The target is a DUF4192 domain-containing protein from Rathayibacter.

Target sequence: MTPLDTSSPLQHGALLSRIPQLVGFHPRESVVLVPVRDGAATGALRFDLPGGDPELSARAFLGALGRFGRADSVIAVLYADDPVRSGAVASALRARARETSLTSFEAIGAGPEPARIDDAGGGTLRQVRKAVAEQVDLLLDRHPRAELPGADRARVDALLRRTADGRVIPSGPELTAALIVSAQRPGWIEHALAILLAPRARAHQDHVVEAIARVADLAPRTERARVLVLLAAVHWSSGDSGSALQCAREAGRTDPHEEGARRLVAALEYGERSPWRFAHERAA

Starting minibinder sequence: MKFTIVKTATPQKTPGEVKVTWHIVNDEKGGQADIYLVFLVPEGVTIPNEVIPVDVPDGATDEEQNDILTEVIQEKVKEVEELIS

The predicted pose of the binder on its target:
């Protein structure tokens, strides 16, 4: 068994890739408990996601895991369409794990946005938005002009490149917030588009759209408009001027003073061509 | 209530590694849980497949049901460990 390093968000992506390989299918509406001993994961227990009392299920699931005596730590991966349900189950598992001899417990939501489920109440969309908003506020307090340190900018650029490559990338609130804050800088959207619309990203345009749309969904109201401008530009350069116009209009509704949104709406309503389409062709 | 535990041993790409799966099936409702363990198996040792019927009392709670089924699997895991030791 190849050991998995489970100490970082990027390693959660490796784990999430390995579970379908191990179990032979893509789990749905399931709880997967991954026992870890001495830093290595050598198996998995998959259960149907409980519809009933999560406390009773947590006792049963961790009791089953304990019968094998092979774990000092557990990572629970929750495959649920409803993040409220996964949050409730994760919370019950964490509470029960505290009553066992396990030295650590971690829960990960494996839905469309893989993320750690940390506290009681889990990682509901509302709680994730709150965590992102707190990190955005922290970054803007430290960097009022949204000029992030070079290390943060490098991490955001790496995220954009992996997105352009079509990779599924779990992101925590800190990296999501860094992207959102970066979008507030004049000129950054053009920089981001150069990465997201590179020729290698052509095969992954739907993935790029989905990734930026999720960031916009998580962004605080004040900062959301600039992320929607980015999303509109991605749609426009993909040839979907209808979706581009919808995003640009939403950006303008979110912040009426956003000049980029107003310029995009005007250009799209008059049928202008995207200024970013030339990254891939001149003859069309 | 009638369950069937289907044990399947599958060689992995890594030489010597064998994945053993116990798939827990409620005979009326279908699959409910799976346990996957990977073992390093000595050359010349074969881990057999197996189909294990289990009766669970109709009045059992979900926790009691889970305890019964996983205890059966725990004994089967011990058998694999003895075989490869």
């Amino acid at each position: 068994m190849t050991p998995l390093d489970t100490s970082s968000p990027l390693q959660h992506g490796a784990l999430l890739s390995r579970i379908p390989q191990l179990v032979g299918f893509h789990p749905r509406e399931s709880v997967v408990l991954v026992p870890v001993r001495d830093g290595a994961a050598t198996g998995a227990l998959r259960f149907d996601l409980p519809g009933g009392d999560p406390e009773l299920s947590a006792r049963a699931f961790l009791g089953a895991l304990g019968r094998f005596g092979r774990a000092d730590s557990v990572i629970a991966v929750l495959y649920a369409d409803d993040p409220v349900r996964s949050g409730a189950v994760a919370s019950a598992l964490r509470a029960r794990a505290r009553e066992t001899s396990l030295t650590s417990f971690e829960a990960i939501g494996a839905g469309p946005e893989p993320a750690r489920i940390d506290d009681a109440g889990g990682g509901t969309l509302r709680q994730v938005r709150k965590a992102v908003a707190e990190q955005v506020d922290l970054l803007l307090d430290r960097h009022p002009r949204a000029e992030l340190p070079g290390a943060d900018r490098a991490r955001v650029d790496a995220l954009l490149r992996r997105t352009a490559d079509g990779r599924v990338i779990p992101s925590g609130p800190e990296l999501t917030a860094a992207l959102i804050v970066s979008a507030q800088r004049p000129g950054w959207i053009e920089h981001a588009l150069a990465i997201l619309l590179a020729p290698r990203a052509r095969a992954h345009q739907d993935h790029v759209v989905e990734a930026i749309a999720r960031v916009a969904d998580l962004a605080p109201r004040t900062e959301r408009a600039r992320v929607l401008v980015l999303l509109a530009a991605v749609h426009w350069s993909s040839g979907d001027s209808g979706s581009a116009l919808q995003c640009a209009r939403e950006a303008g509704r979110t912040d009426p003073h956003e000049e980029g949104a107003r310029r995009l709406v005007a250009a799209l309503e008059y049928g202008e061509r995207s200024p970013w389409r030339f990254a891939h062709e001149r003859a069309a | 209530m009638k369950f069937t535990i289907v044990k399947t041993a599958t060689p992995q790409k890594t030489p010597g590694e064998v994945k053993v799966t116990w798939h827990i099936v409620n005979d009326e409702k279908g699959g409910q849980a799976d346990i996957y363990l990977v073992f390093l198996v000595p050359e010349g040792v074969t881990i057999p497949n197996e189909v294990i019927p289990v009766d669970v009392p109709d009045g059992a709670t979900d926790e009691e049901q889970n305890d019964i089924l996983t205890e059966v699997i725990q004994e089967k895991v011990k058998e694999v460990e003895e075989l490869i030791s």

All structures and effects on binding described here are computed predictions, not laboratory measurements.

## Variant 1: Y36M, V38M, E63Q

Binder Y36 rests against target L22, V23 and A44, binder V38 touches target M1, and binder E63 forms a salt bridge with target R59. Together, the replacements have essentially no predicted effect on binding, and the starting design is retained. Contacts with target L22 and M1 and the salt bridge disappear, but backbone hydrogen bonds to target A44 and T42 persist and may matter more.

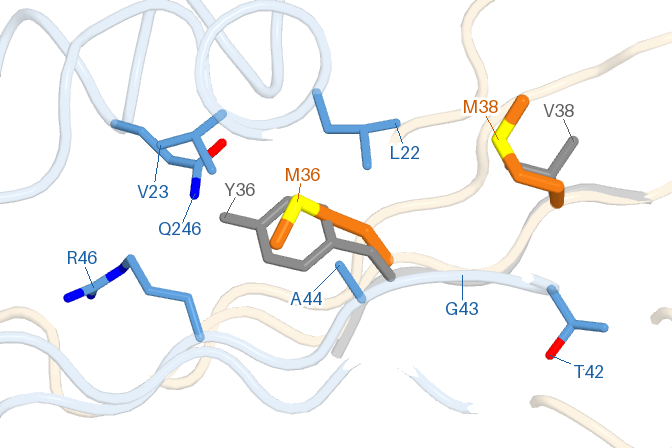
Y36M and V38M near target L22, V23, T42 and A44, with the old binder superimposed, old side chains gray, new ones orange and target residues blue. Dashes in these pictures mark polar contacts in a single prediction; the text counts only contacts that most of the models share.

## Variant 2: K19V

K19, on the binder's second strand, touches target L22 and hydrogen-bonds to its backbone. In short, predicted binding is far better, and K19V is carried forward. Valine keeps only the nonpolar contact, while binder L37, V38 and E63 gain packing against target F68, T42 and R59, respectively. A lysine without a charge partner may be costly to bury here.

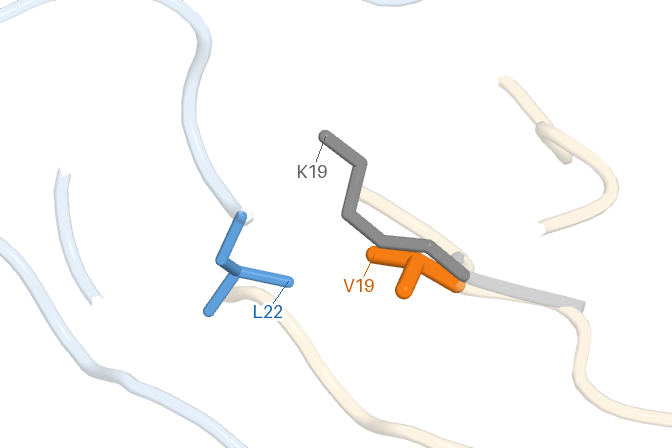
K19V beside target L22, with the old binder superimposed.

## Variant 3: T10S

T10, on the binder's first strand, only grazes target D240 and G242. According to the model, T10S probably impairs recognition of the target, and it is dropped. Serine hydrogen-bonds to target D240 and lies against G242, gains that leave the decline unexplained.

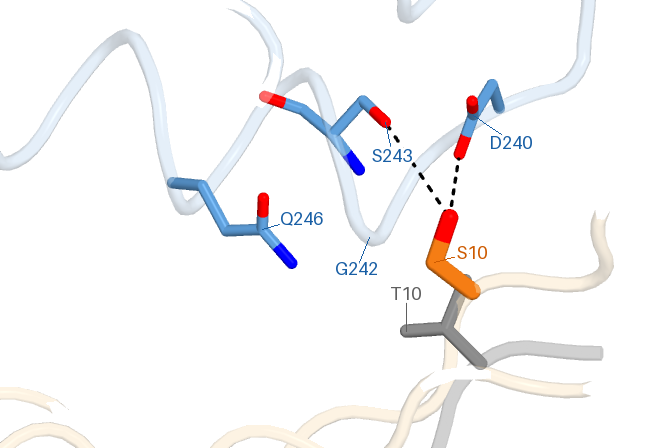
T10S near target D240, G242, S243 and Q246.

## Variant 4: A33E

A33, on the binder's third strand, sits against target F47. Against the best design so far, the A33E variant loses heavily on predicted affinity and is discarded. Glutamate still touches F47, but the backbone hydrogen bond between binder Q32 and target D48 is lost. A larger, charged side chain beside the aromatic ring probably disturbs strand pairing.

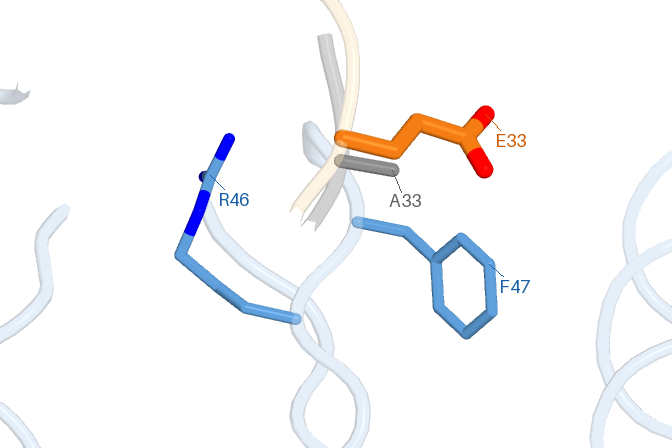
A33E beside target R46 and F47.

## Variant 5: Q32F, E71D, V77L

Binder Q32 pairs with target D48 through the backbone. On the binder's helix, E71 brushes target R67 and V77 contacts target F68. The combination is predicted to weaken binding and is not kept. Binder F32 preserves the pairing and D71 gains a salt bridge to target R67, but binder L77 and L37 both lose packing against target F68. That loss may contribute, although no replacement is isolated.

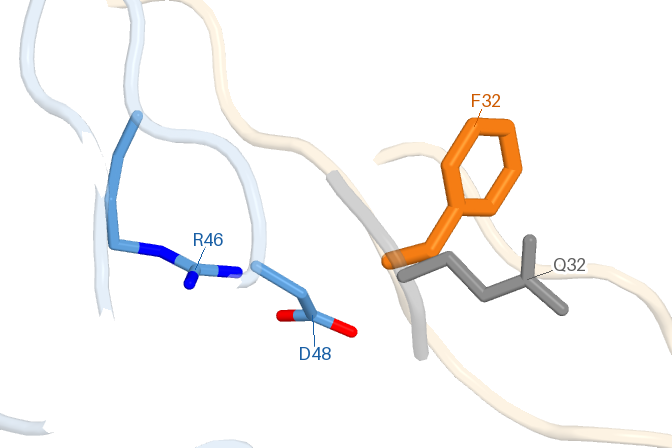
Q32F beside target R46 and D48.

## Variant 6: V19K, Q32T

Binder V19 leans on target L22, and binder Q32 shares a backbone hydrogen bond with target D48. In a word, the prediction is worse, so neither replacement is retained. Binder T32 hydrogen-bonds to target R46 and D48, while binder K19 trades packing on target L22 for a bond to its backbone. An unpaired lysine charge is again a plausible cost.

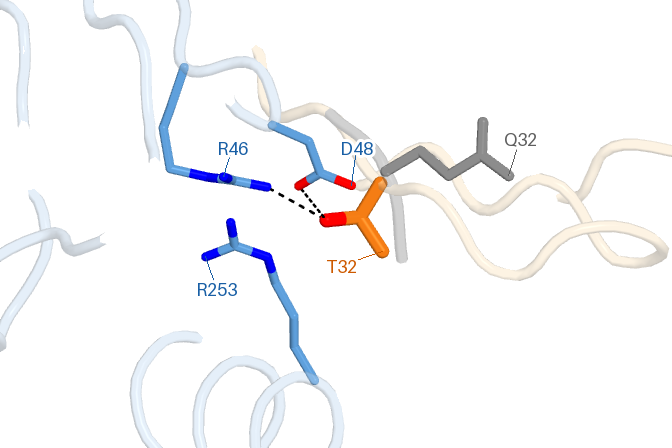
Q32T near target R46, D48 and R253.

## Variant 7: I35V, N66H

Binder I35, on the third strand, contacts target L45 and F68, and binder N66, on the helix, contacts target A60. The model suggests that the pair probably impairs recognition, and it is set aside. Valine keeps both partners and histidine adds target F47, but binder T70 loses its hydrogen bond to target R67. Either a smaller strand residue or a shifted helix could be responsible.

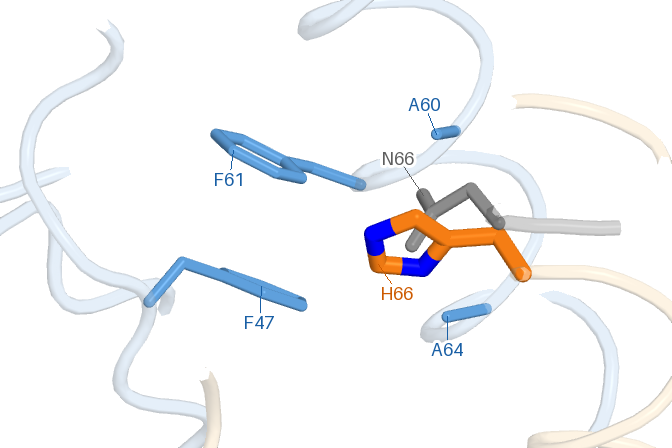
N66H among target F47, A60, F61 and A64.

## Variant 8: V19K, Y36I, N66L

Binder V19 touches target L22, and binder N66 touches target A60. Binder Y36 contacts target L22, V23, A44 and Q246. This variant wins on predicted affinity and becomes the best design so far.

Binder L66 spans target F47, A60, F61 and A64, a nonpolar patch that should suit leucine. Binder I36 retains target V23 and A44. Binder K19 now forms a salt bridge with target D240 and a hydrogen bond with S243, perhaps using room vacated by tyrosine. This could offset the lysine's earlier cost, but the three contributions cannot be separated.

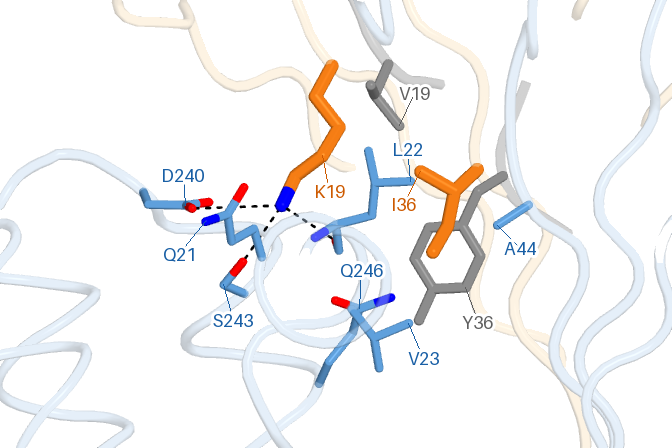
Y36I and V19K near target L22, V23, A44, D240 and S243.

## Variant 9: K13F, E63N

Binder K13, in a loop, forms a salt bridge with target D206, as binder E63 does with target R59. The replacements are predicted to weaken binding greatly and are rejected. The model cannot place this binder reliably, so its contacts are unknown. Removing two charge pairs may contribute, although variant 1 tolerates a neutral residue at binder position 63.

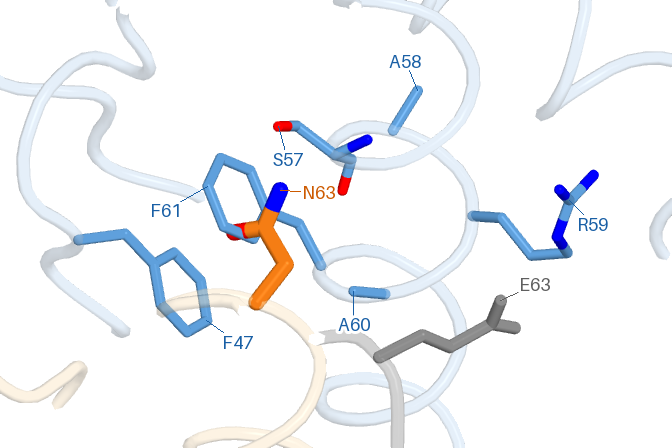
E63N near target R59 and A60, with the variant superimposed on the earlier design's pose.

## Variant 10: K13Y, H23S, V38L

Binder K13 pairs with target D206, binder H23 on the second strand touches target Q246, and binder V38 touches target M1. In sum, predicted binding is far worse, and the variant is dropped. Again, no dependable binding geometry emerges. Loss of binder K13 is shared with variant 9, which suggests, without proving, that its salt bridge matters.

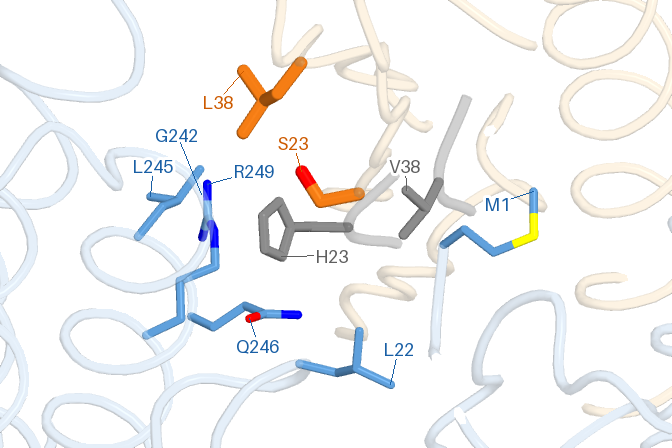
H23S and V38L near target M1, L22, Q246 and R249, superimposed on the earlier design's pose.

## Variant 11: I73V

I73, on the binder's helix, lies against target F68. Per the model, I73V probably leaves recognition intact, and the best design so far is unchanged. Valine still reaches F68, so the extra carbon appears dispensable. Binder E63 also loses its salt bridge to target R59 without evident net cost.

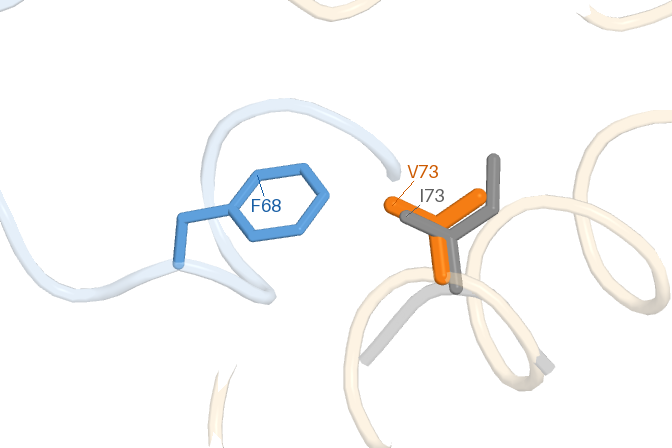
I73V beside target F68.

## Variant 12: T70K

T70, on the binder's helix, contacts target A64 and hydrogen-bonds to target R67. Against the best design so far, T70K loses by a wide margin on predicted affinity and is discarded. Lysine touches target G63 and approaches the positively charged target R59, while binder L66 loses target F47 and F61. Repulsion and added bulk probably unseat the helix.

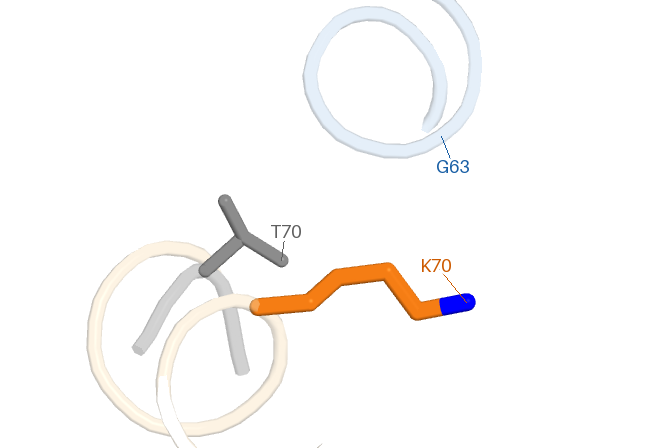
T70K beside target G63, with the old binder superimposed.

## Variant 13: I35M, L37Q

On the binder's third strand, I35 contacts target L45 and F68, while L37 skims target T42 and G43. The pair is expected to weaken binding and is not adopted. Methionine adds target F47 and glutamine reaches target F68, but binder V77 loses F68 and binder T70 loses its hydrogen bond to target R67. The strand's new contacts may come at the helix's expense.

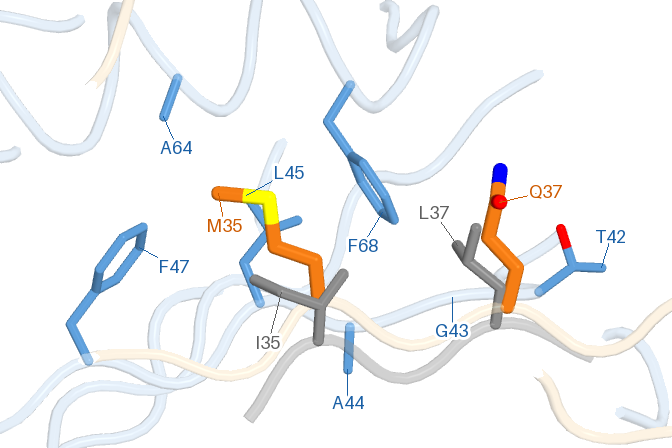
I35M and L37Q near target L45, F47 and F68.

## Variant 14: Q32T, V38L

At opposite ends of the binder's third strand, Q32 pairs with target D48 and V38 touches target M1. In a word, predicted binding is better, and both replacements are kept. Binder T32 hydrogen-bonds to target R46 and D48. Binder L38 settles against target L22 and T42, and its backbone bonds to target T42 and R70. Both strand ends may be better anchored, although neither replacement is tested alone and each also occurs in a poorer variant.

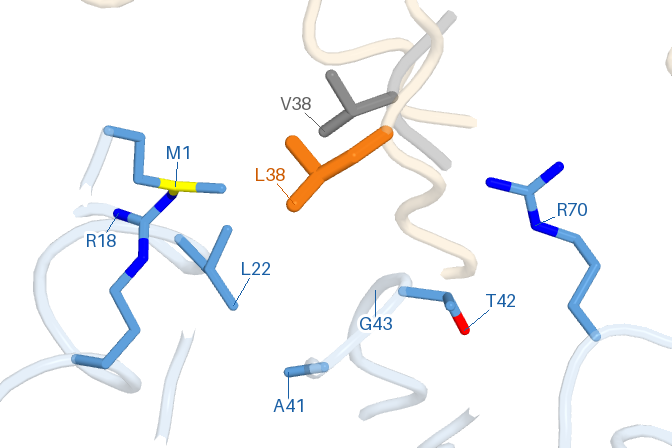
V38L near target M1, L22, T42 and R70.

## Final design and target preferences

Variant 14 is the best overall and is predicted to bind far better than the start, from which it differs by Q32T, Y36I, V38L and N66L.

Final sequence: MKFTIVKTATPQKTPGEVKVTWHIVNDEKGGTADIILLFLVPEGVTIPNEVIPVDVPDGATDEEQLDILTEVIQEKVKEVEELIS

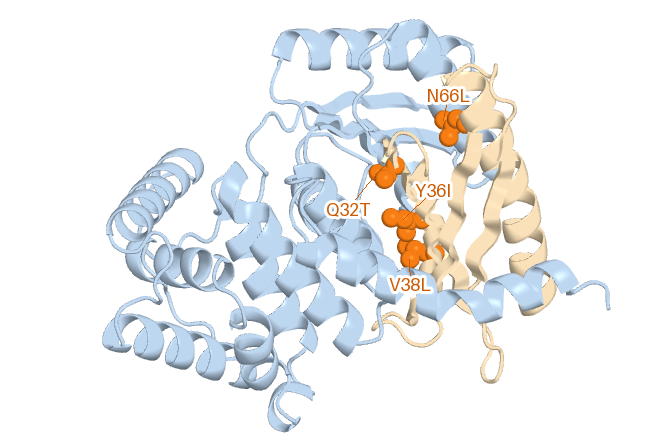
The final complex, with the target pale blue, the binder pale orange and side chains that differ from the start as orange spheres.

The predictions favor a binder strand, positions 32 to 38, whose backbone pairs along target T42 to D48. In the best design it carries threonine at 32 and aspartate at 34 for target R46, a small alanine at 33 against target F47, and branched nonpolar residues at 35 to 38. The favored binder helix places leucine at 66 in the patch around target F47 and F61, compact threonine at 70 beside target A64 and R67, and aliphatic residues at 73 and 77 on target F68.

The predictions also favor keeping binder T10, and probably binder K13 opposite target D206. Binder position 19 appears to suit valine, or lysine when it can reach target D240. The clearest features to avoid are glutamate at binder position 33 and lysine at 70, followed by combinations that loosen packing around target F68.